# Substitutions in a nanobody against a Plasmodiidae apoptosis-related protein

## The starting design and how it sat

The starting design was a 122-residue nanobody (VHH) directed at an apoptosis-related protein from Plasmodiidae, of which the sequence below may be a single domain. Every structure and binding effect described here was predicted by computation, not measured.

Target sequence: MNAERAEANSRLLELSKRNLENKTQKELEQKQKQEEQQEQRRIIMKSLLTPDAHARLSRIAIVKEEKARRIEDIIIRNSQMGLLHRKIDDEQLIKIIEQVSEKIYKKEPVIEIRRRKQFDDDDDFNEEDYT

Starting nanobody: QVQLQESGGGLVQAGGSLRLSCTTSGFTDGGYIISWFRQAPGEEREFVGAISWSGDSTYYADSVKGRFTISRDNAKNTFYLQMNSLKTEDTAVYYCAAAKVVVDDPDDVNYWGQGTQVTVSS

Predicted starting complex, target first:
Amino acid sequence: MNAERAEANSRLLELSKRNLENKTQKELEQKQKQEEQQEQRRIIMKSLLTPDAHARLSRIAIVKEEKARRIEDIIIRNSQMGLLHRKIDDEQLIKIIEQVSEKIYKKEPVIEIRRRKQFDDDDDFNEEDYT
Amino acid sequence: QVQLQESGGGLVQAGGSLRLSCTTSGFTDGGYIISWFRQAPGEEREFVGAISWSGDSTYYADSVKGRFTISRDNAKNTFYLQMNSLKTEDTAVYYCAAAKVVVDDPDDVNYWGQGTQVTVSS
Repeated sequence: MNAERAEANSRLLELSKRNLENKTQKELEQKQKQEEQQEQRRIIMKSLLTPDAHARLSRIAIVKEEKARRIEDIIIRNSQMGLLHRKIDDEQLIKIIEQVSEKIYKKEPVIEIRRRKQFDDDDDFNEEDYT
Repeated sequence: QVQLQESGGGLVQAGGSLRLSCTTSGFTDGGYIISWFRQAPGEEREFVGAISWSGDSTYYADSVKGRFTISRDNAKNTFYLQMNSLKTEDTAVYYCAAAKVVVDDPDDVNYWGQGTQVTVSS
């Protein structure tokens, strides 16, 4: 993969005639960087999950993308903490899915920051977790 | 029935030490990570540290790293939090927790103990 990042720079040089304009090249480089980050994430997830677990999480991502992303972040963080000794199998993943709350789907205060009158709706939103 | 029971809390002077225990029961496999959290008055629960079920791997929050140590006694199914060089800001209710993975949101923890009070006086 490090060699492929060096290859990305080489590809940019070869593509310069087609897409090199001040704004276009900058947009291509940002898009390339984003795609590389996504690919690295896929590689990491395949290394941390058994094939059956990886397949299950992928199916959840189709329906509940934000929950699946949070589960991935949690797994990656636990690996970085040194707390995972082996790949997470399907049984363990099911328990992790059950462990993680659906709370993510209720996070809308970011939208209301732009207008103060939206804080009333924000109050209603916050009350879902008042207990 | 999975249960976690903390003990060992109390009053201690700043600079002192205290060891908390978390006794586990009802676990049928070793796929859980044991964590310690604490909750100071008026604050949310915060992560302190974690230990793998085997006891071989630990991780600590920056605020306690170097002062706190988590360990396991395999024979007694008991996990310990050794707290050294205590500061008044360590005053909190300390909770033992179990989850398949460490999470920062208390709502995502599988099992909680009842908590034990630690008070650090100046």

Residues are numbered sequentially along each chain, without an antibody numbering scheme.

The nanobody sat against a mostly helical surface, with its third binding loop, CDR3, supplying most of the contacts. In that loop, V101 lay against target I74, N78 and I96, V102 against target M81, and V103 against target I74, while the backbone formed hydrogen bonds to target N78 and Q99. Framework F47 and Y59 of CDR2 also met target M81, and I33 of CDR1 touched target L83.

Charged pairs accompanied this largely hydrophobic patch. Binder D29 formed a salt bridge with target K95, binder D108 with target R70, and binder D105 and D107 with target K103.

Each variant was built on the best design up to that point, called the working design, and compared with it.

## Y59V

Once Y59V was made, the nanobody was predicted to grip the target far more loosely than the starting design did. The CDR2 tyrosine had rested against target M81, but with valine no reliable binding pose emerged. Aromatic rings pair well with methionine, and the short, branched valine probably could not supply the same surface. Tyrosine stayed.

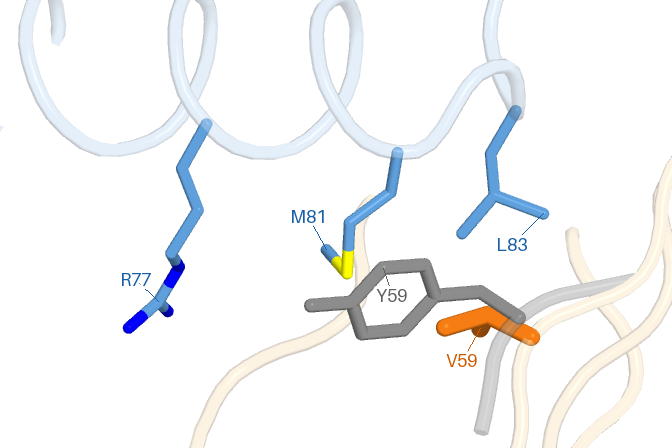
Y59V beside target R77, M81 and L83, with the old side chain in gray, the new one in orange and target residues in blue. Throughout, dashed lines are the polar contacts of just the one model drawn; a bond that most other predictions lack is treated as absent in the text.

## D107E

Taken alone, D107E was expected to bind about as tightly as the working design. The CDR3 aspartate had formed a salt bridge with target K103, and glutamate kept it while also lying against the lysine. With the charge conserved, the extra methylene brought no evident advantage, and the substitution was not kept.

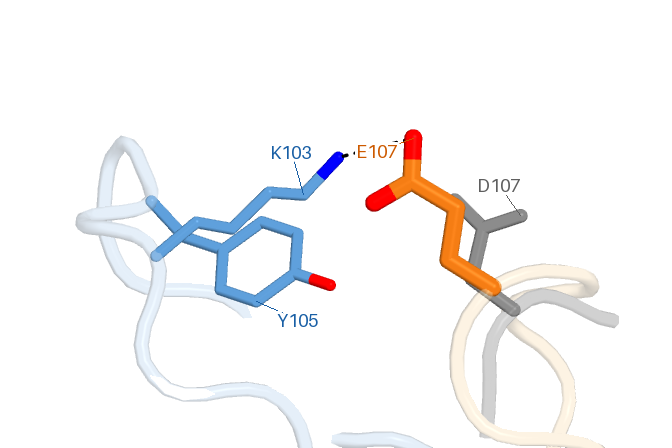
D107E with target K103 and Y105.

## A99G

The computed verdict on A99G was a gain. This CDR3 residue only grazed target Q99, as either alanine or glycine, so direct contacts did not explain the improvement. Removing the methyl group may have given the loop room or backbone freedom to settle. The variant became the working design.

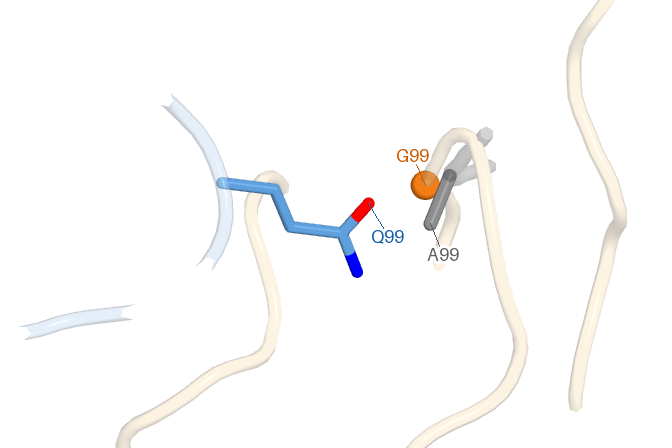
Binder A99G next to target Q99.

## V102N

The V102N variant showed much poorer predicted binding and was dropped. In CDR3, V102 had nestled against target M81 and L83 while its backbone bonded to target N78. With asparagine, the nanobody could not be placed with confidence. Asparagine is close to valine in size, which suggests that the trouble lay in bringing a polar amide against two hydrophobic side chains.

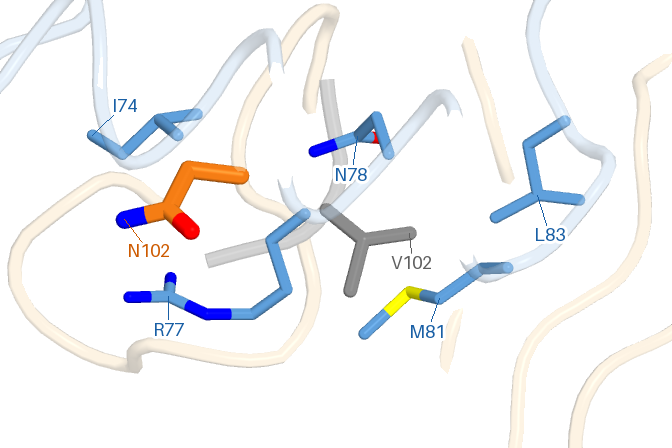
V102N, laid onto the earlier design's pose, with target I74, R77, N78, M81 and L83.

## G99N

G99N greatly weakened modelled binding, so glycine remained. Where the CDR3 glycine had hardly reached target Q99, asparagine made a hydrogen bond to it, but the salt bridge between binder D29 and target K95 disappeared. A new hydrogen bond need not be a net benefit, and here the larger residue may have strained the loop.

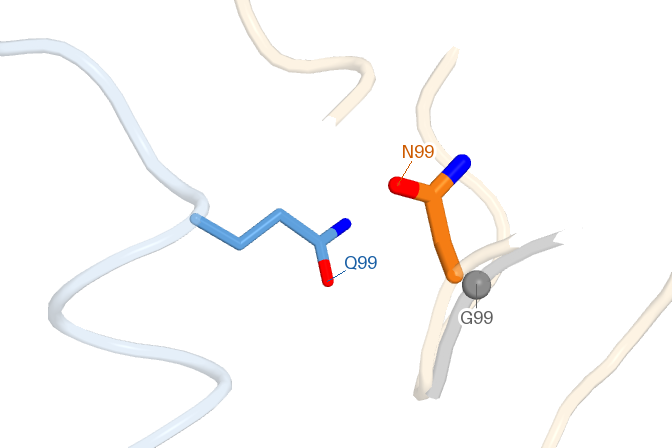
Binder G99N next to target Q99.

## V101N

V101N appeared highly detrimental to predicted binding and was discarded. The CDR3 valine had fitted against target I74, N78 and I96. Asparagine still touched I74 and formed hydrogen bonds to target N78 and Q99, but lost I96. The pose moved, and among other changes the links from binder D29 to target K95 and binder S57 to target H85 broke. Polar bonds seemingly could not replace nonpolar contact between the two isoleucines.

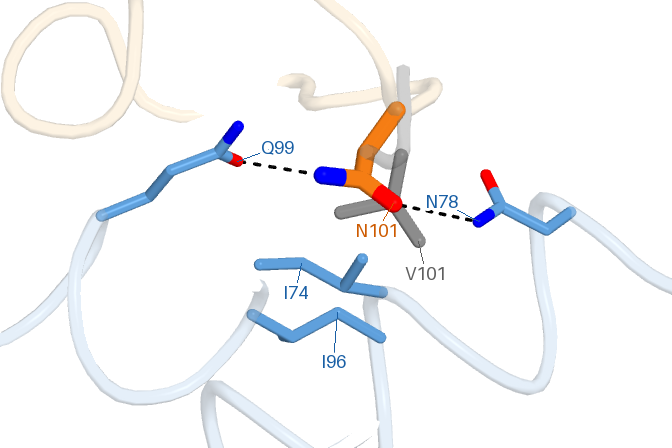
V101N among target I74, N78, I96 and Q99.

## Y59G

With Y59G in place, the nanobody was predicted to hold the target more loosely than the working design, which was retained. Removing the CDR2 ring left almost no contact with target M81. The nanobody shifted, gaining a salt bridge from its D105 to target R70 and losing the one from its D29 to target K95. As with valine, the missing ring was a plausible cause.

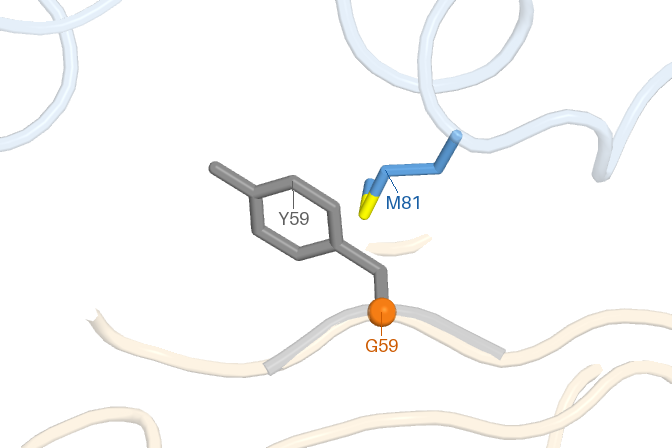
Y59G near target M81, with the old binder laid onto the new pose.

## D107E again

Added alone to the design carrying A99G, D107E was expected to bind about as well as its parent, and was not adopted. This time the CDR3 glutamate only brushed target K103, giving up the aspartate's salt bridge. Since the outcome was neutral with or without that bridge, the pairing probably contributed little.

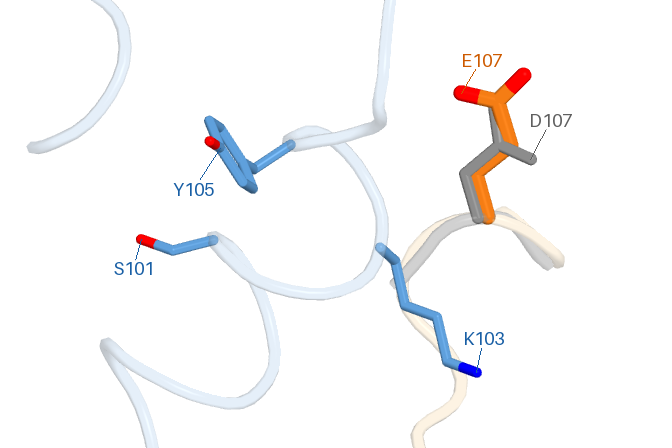
D107E with target S101, K103 and Y105.

## I33L

For I33L, the prediction came out neutral. Both isomers rested against target L83 from CDR1, and a hydrogen bond appeared elsewhere between binder Y59 and target R77. The site seemed to accept either branching pattern in a hydrophobic side chain of this size. Isoleucine stayed.

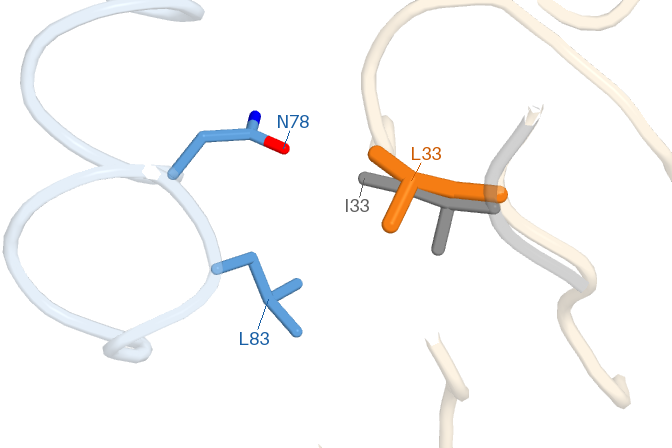
I33L beside target N78 and L83.

## D108G

The D108G variant showed poorer computed binding and was set aside. The CDR3 aspartate had made a salt bridge with target R70, hydrogen bonds with target Q99 and S101, and contact with target V100. Glycine kept only a faint touch on Q99. In the shifted pose, binder V101 reached target I88 and Q92, but binder D29 and K100 left target K95. The added packing apparently did not make up for the lost polar network.

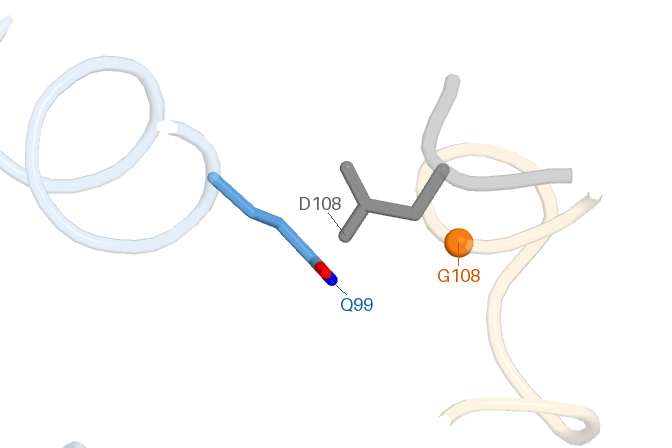
D108G near target Q99, with the old binder laid onto the new pose.

## Y59L

Y59L sharply weakened predicted binding and was rejected. Leucine still lay against target M81 from CDR2, as tyrosine had, so the contacts alone did not account for the loss. Together with valine and glycine, it suggested that hydrophobic contact was not enough, and that tyrosine's flat ring, reach or hydroxyl mattered.

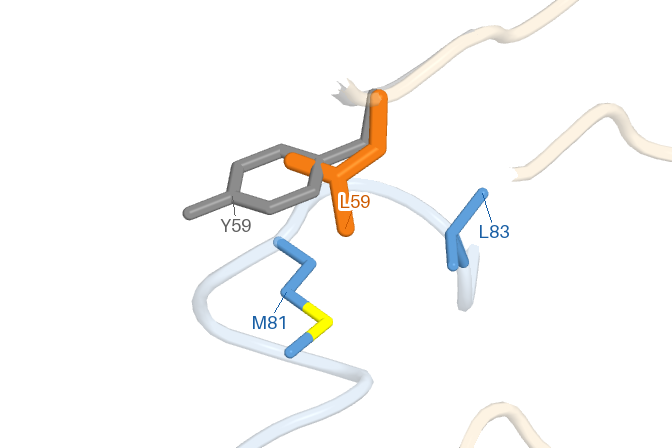
Y59L with target M81 and L83, the old binder laid onto the new pose.

## V103W

In the model, V103W appeared very harmful to binding, and valine was kept. The small CDR3 side chain had touched target I74, whereas tryptophan lay against target R77 and M81 and bonded to target N78. The pose changed, and binder K100 and V101 lost their backbone hydrogen bonds to target Q99. The indole was probably too large for the valine's site and displaced the loop.

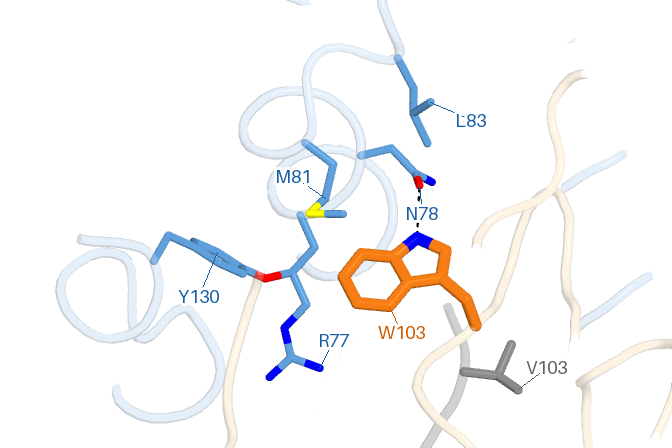
V103W with target R77, N78, M81, L83 and Y130, the old binder laid onto the new pose.

## S57G

Once S57G was made, the nanobody was predicted to grip more tightly than the working design. The CDR2 serine had formed a hydrogen bond with target H85, while glycine only skimmed target G82, L83 and H85. However, the pose adjusted so that binder A50 met target L83 and binder S52 took over bonding to H85. Losing the side chain may have let CDR2 fit this target loop better. S57G was carried forward with A99G.

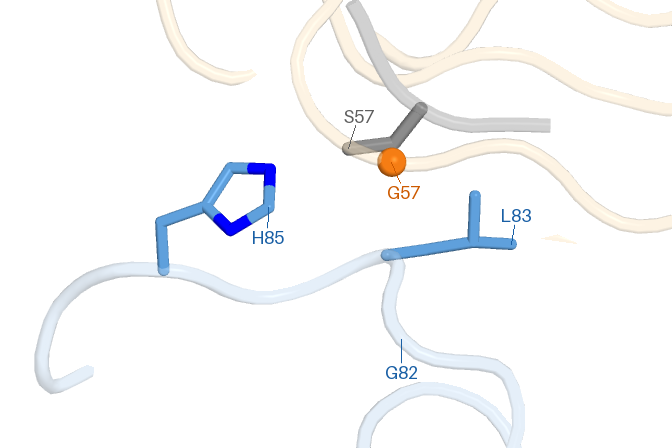
S57G beside target G82, L83 and H85.

## S54Y

On its own, S54Y was expected to leave the grip about as tight as before. The CDR2 serine had only marginal contact with target H85, and tyrosine found no lasting partner, so its ring presumably had nothing to contribute. The bond from binder S52 to target H85 was lost without evident cost. The working design did not change.

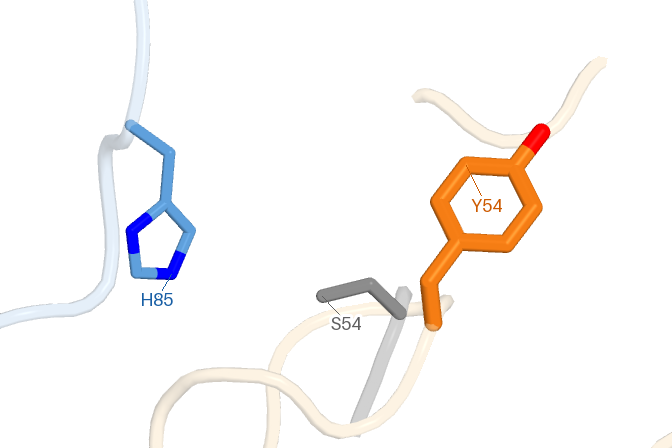
S54Y near target H85.

## G99N again

Tried on the design that included S57G, G99N was computed to be a large loss and was again rejected. Asparagine once more turned a glancing CDR3 contact with target Q99 into a hydrogen bond. This time binder S52 lost its bond to target H85, and binder D108 its bond to the backbone of target S101. Different contacts broke in the two attempts, pointing to a problem of loop fit more than to any single bond.

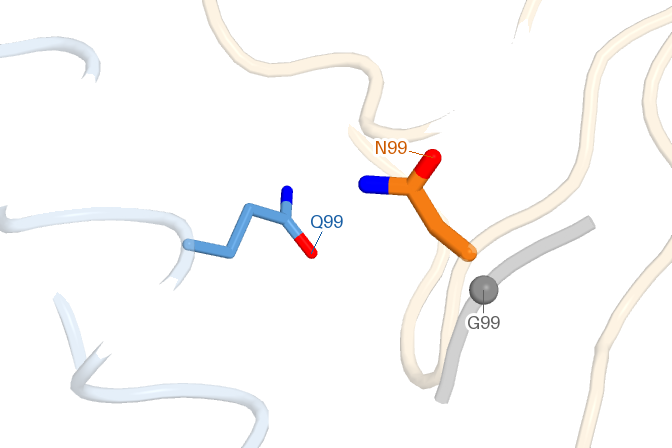
Binder G99N with target Q99.

## V109Y

The V109Y variant showed better predicted binding and became the working design. Valine and tyrosine alike scarcely touched target Q99 from this CDR3 position. Elsewhere, binder N110 lost contact with Q99 and binder D108 lost its bond to the backbone of target S101, so the contacts did not explain the gain. One possibility is that the ring supported CDR3 from within the nanobody.

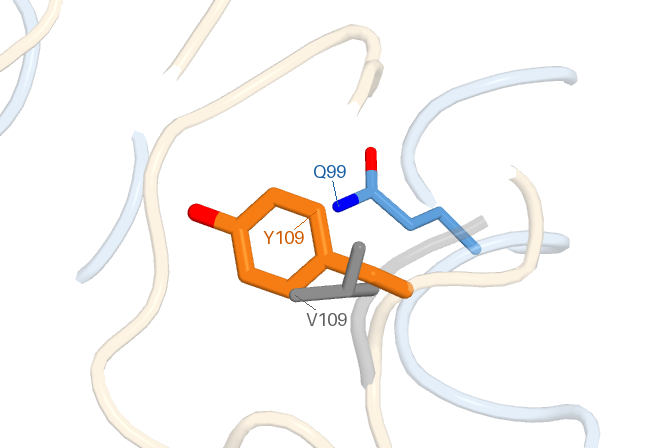
V109Y near target Q99, with the old binder laid onto the new pose.

## S54G

S54G left modelled binding essentially unchanged and was not kept. The serine's slight contact with target H85 vanished, while binder D56 gained a hydrogen bond to that histidine. With both tyrosine and glycine tolerated, this CDR2 position looked peripheral to the interface.

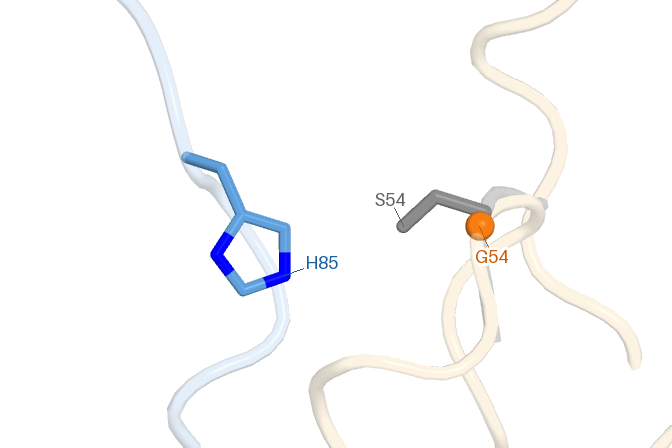
S54G near target H85.

## D108Q

D108Q appeared strongly detrimental to predicted binding, so aspartate stayed. In the working design, this CDR3 residue formed salt bridges with target R70 and K103 and a backbone hydrogen bond with target Q99. Glutamine held no stable contact, and as the pose moved, binder A50 and S52 parted from target L83 and H85. Both replacements tried here removed the negative charge, which probably anchored the loop to the target's basic residues.

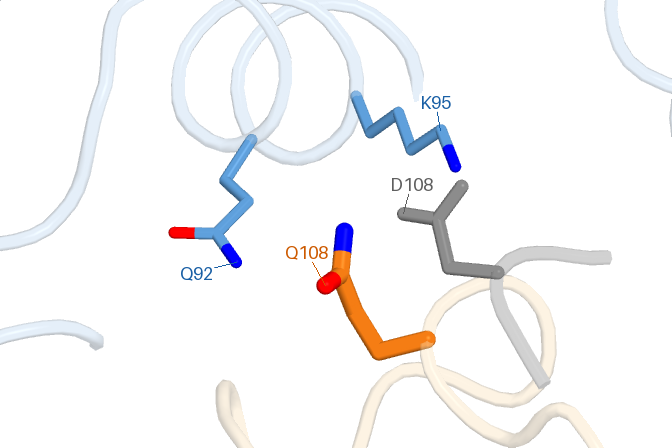
D108Q with target Q92 and K95, the old binder laid onto the new pose.

## The final design

The best design combined S57G/A99G/V109Y. It was predicted to bind far better than the starting nanobody, and its interface was modelled with confidence.

Final nanobody: QVQLQESGGGLVQAGGSLRLSCTTSGFTDGGYIISWFRQAPGEEREFVGAISWSGDGTYYADSVKGRFTISRDNAKNTFYLQMNSLKTEDTAVYYCAAGKVVVDDPDDYNYWGQGTQVTVSS

The CDR3 valines still occupied the hydrophobic patch, and binder D104 paired with target R77. In CDR2, S52, D56 and the backbone of G57 gathered around target H85. None of the retained substitutions added a substantial side-chain contact, so their benefits were probably indirect.

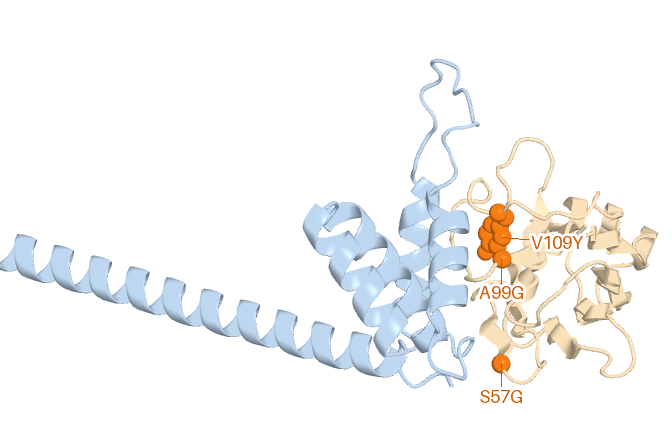
The whole final complex, with the target in pale blue, the binder in pale orange and the side chains changed by S57G/A99G/V109Y as orange spheres.

## What this target wants from a binder

The predictions favored compact hydrophobic side chains against target I74, M81, L83 and I96, supplied by binder V101, V102 and V103, with CDR3 backbone hydrogen bonds to target N78 and Q99. They also favored tyrosine at binder position 59 against target M81, and a negatively charged aspartate at binder position 108 facing target R70 and K103.

Around those anchors, the models preferred glycine at binder positions 57 and 99 and tyrosine at 109. They were indifferent to leucine at 33, glutamate at 107, and tyrosine or glycine at 54.

The binder changes they disfavored were asparagine at 99, 101 or 102, a bulky tryptophan at 103, smaller nonaromatic residues at 59, and uncharged residues at 108. On this surface, the predictions favored preserving the hydrophobic fit and the charged anchor over adding hydrogen bonds at their expense.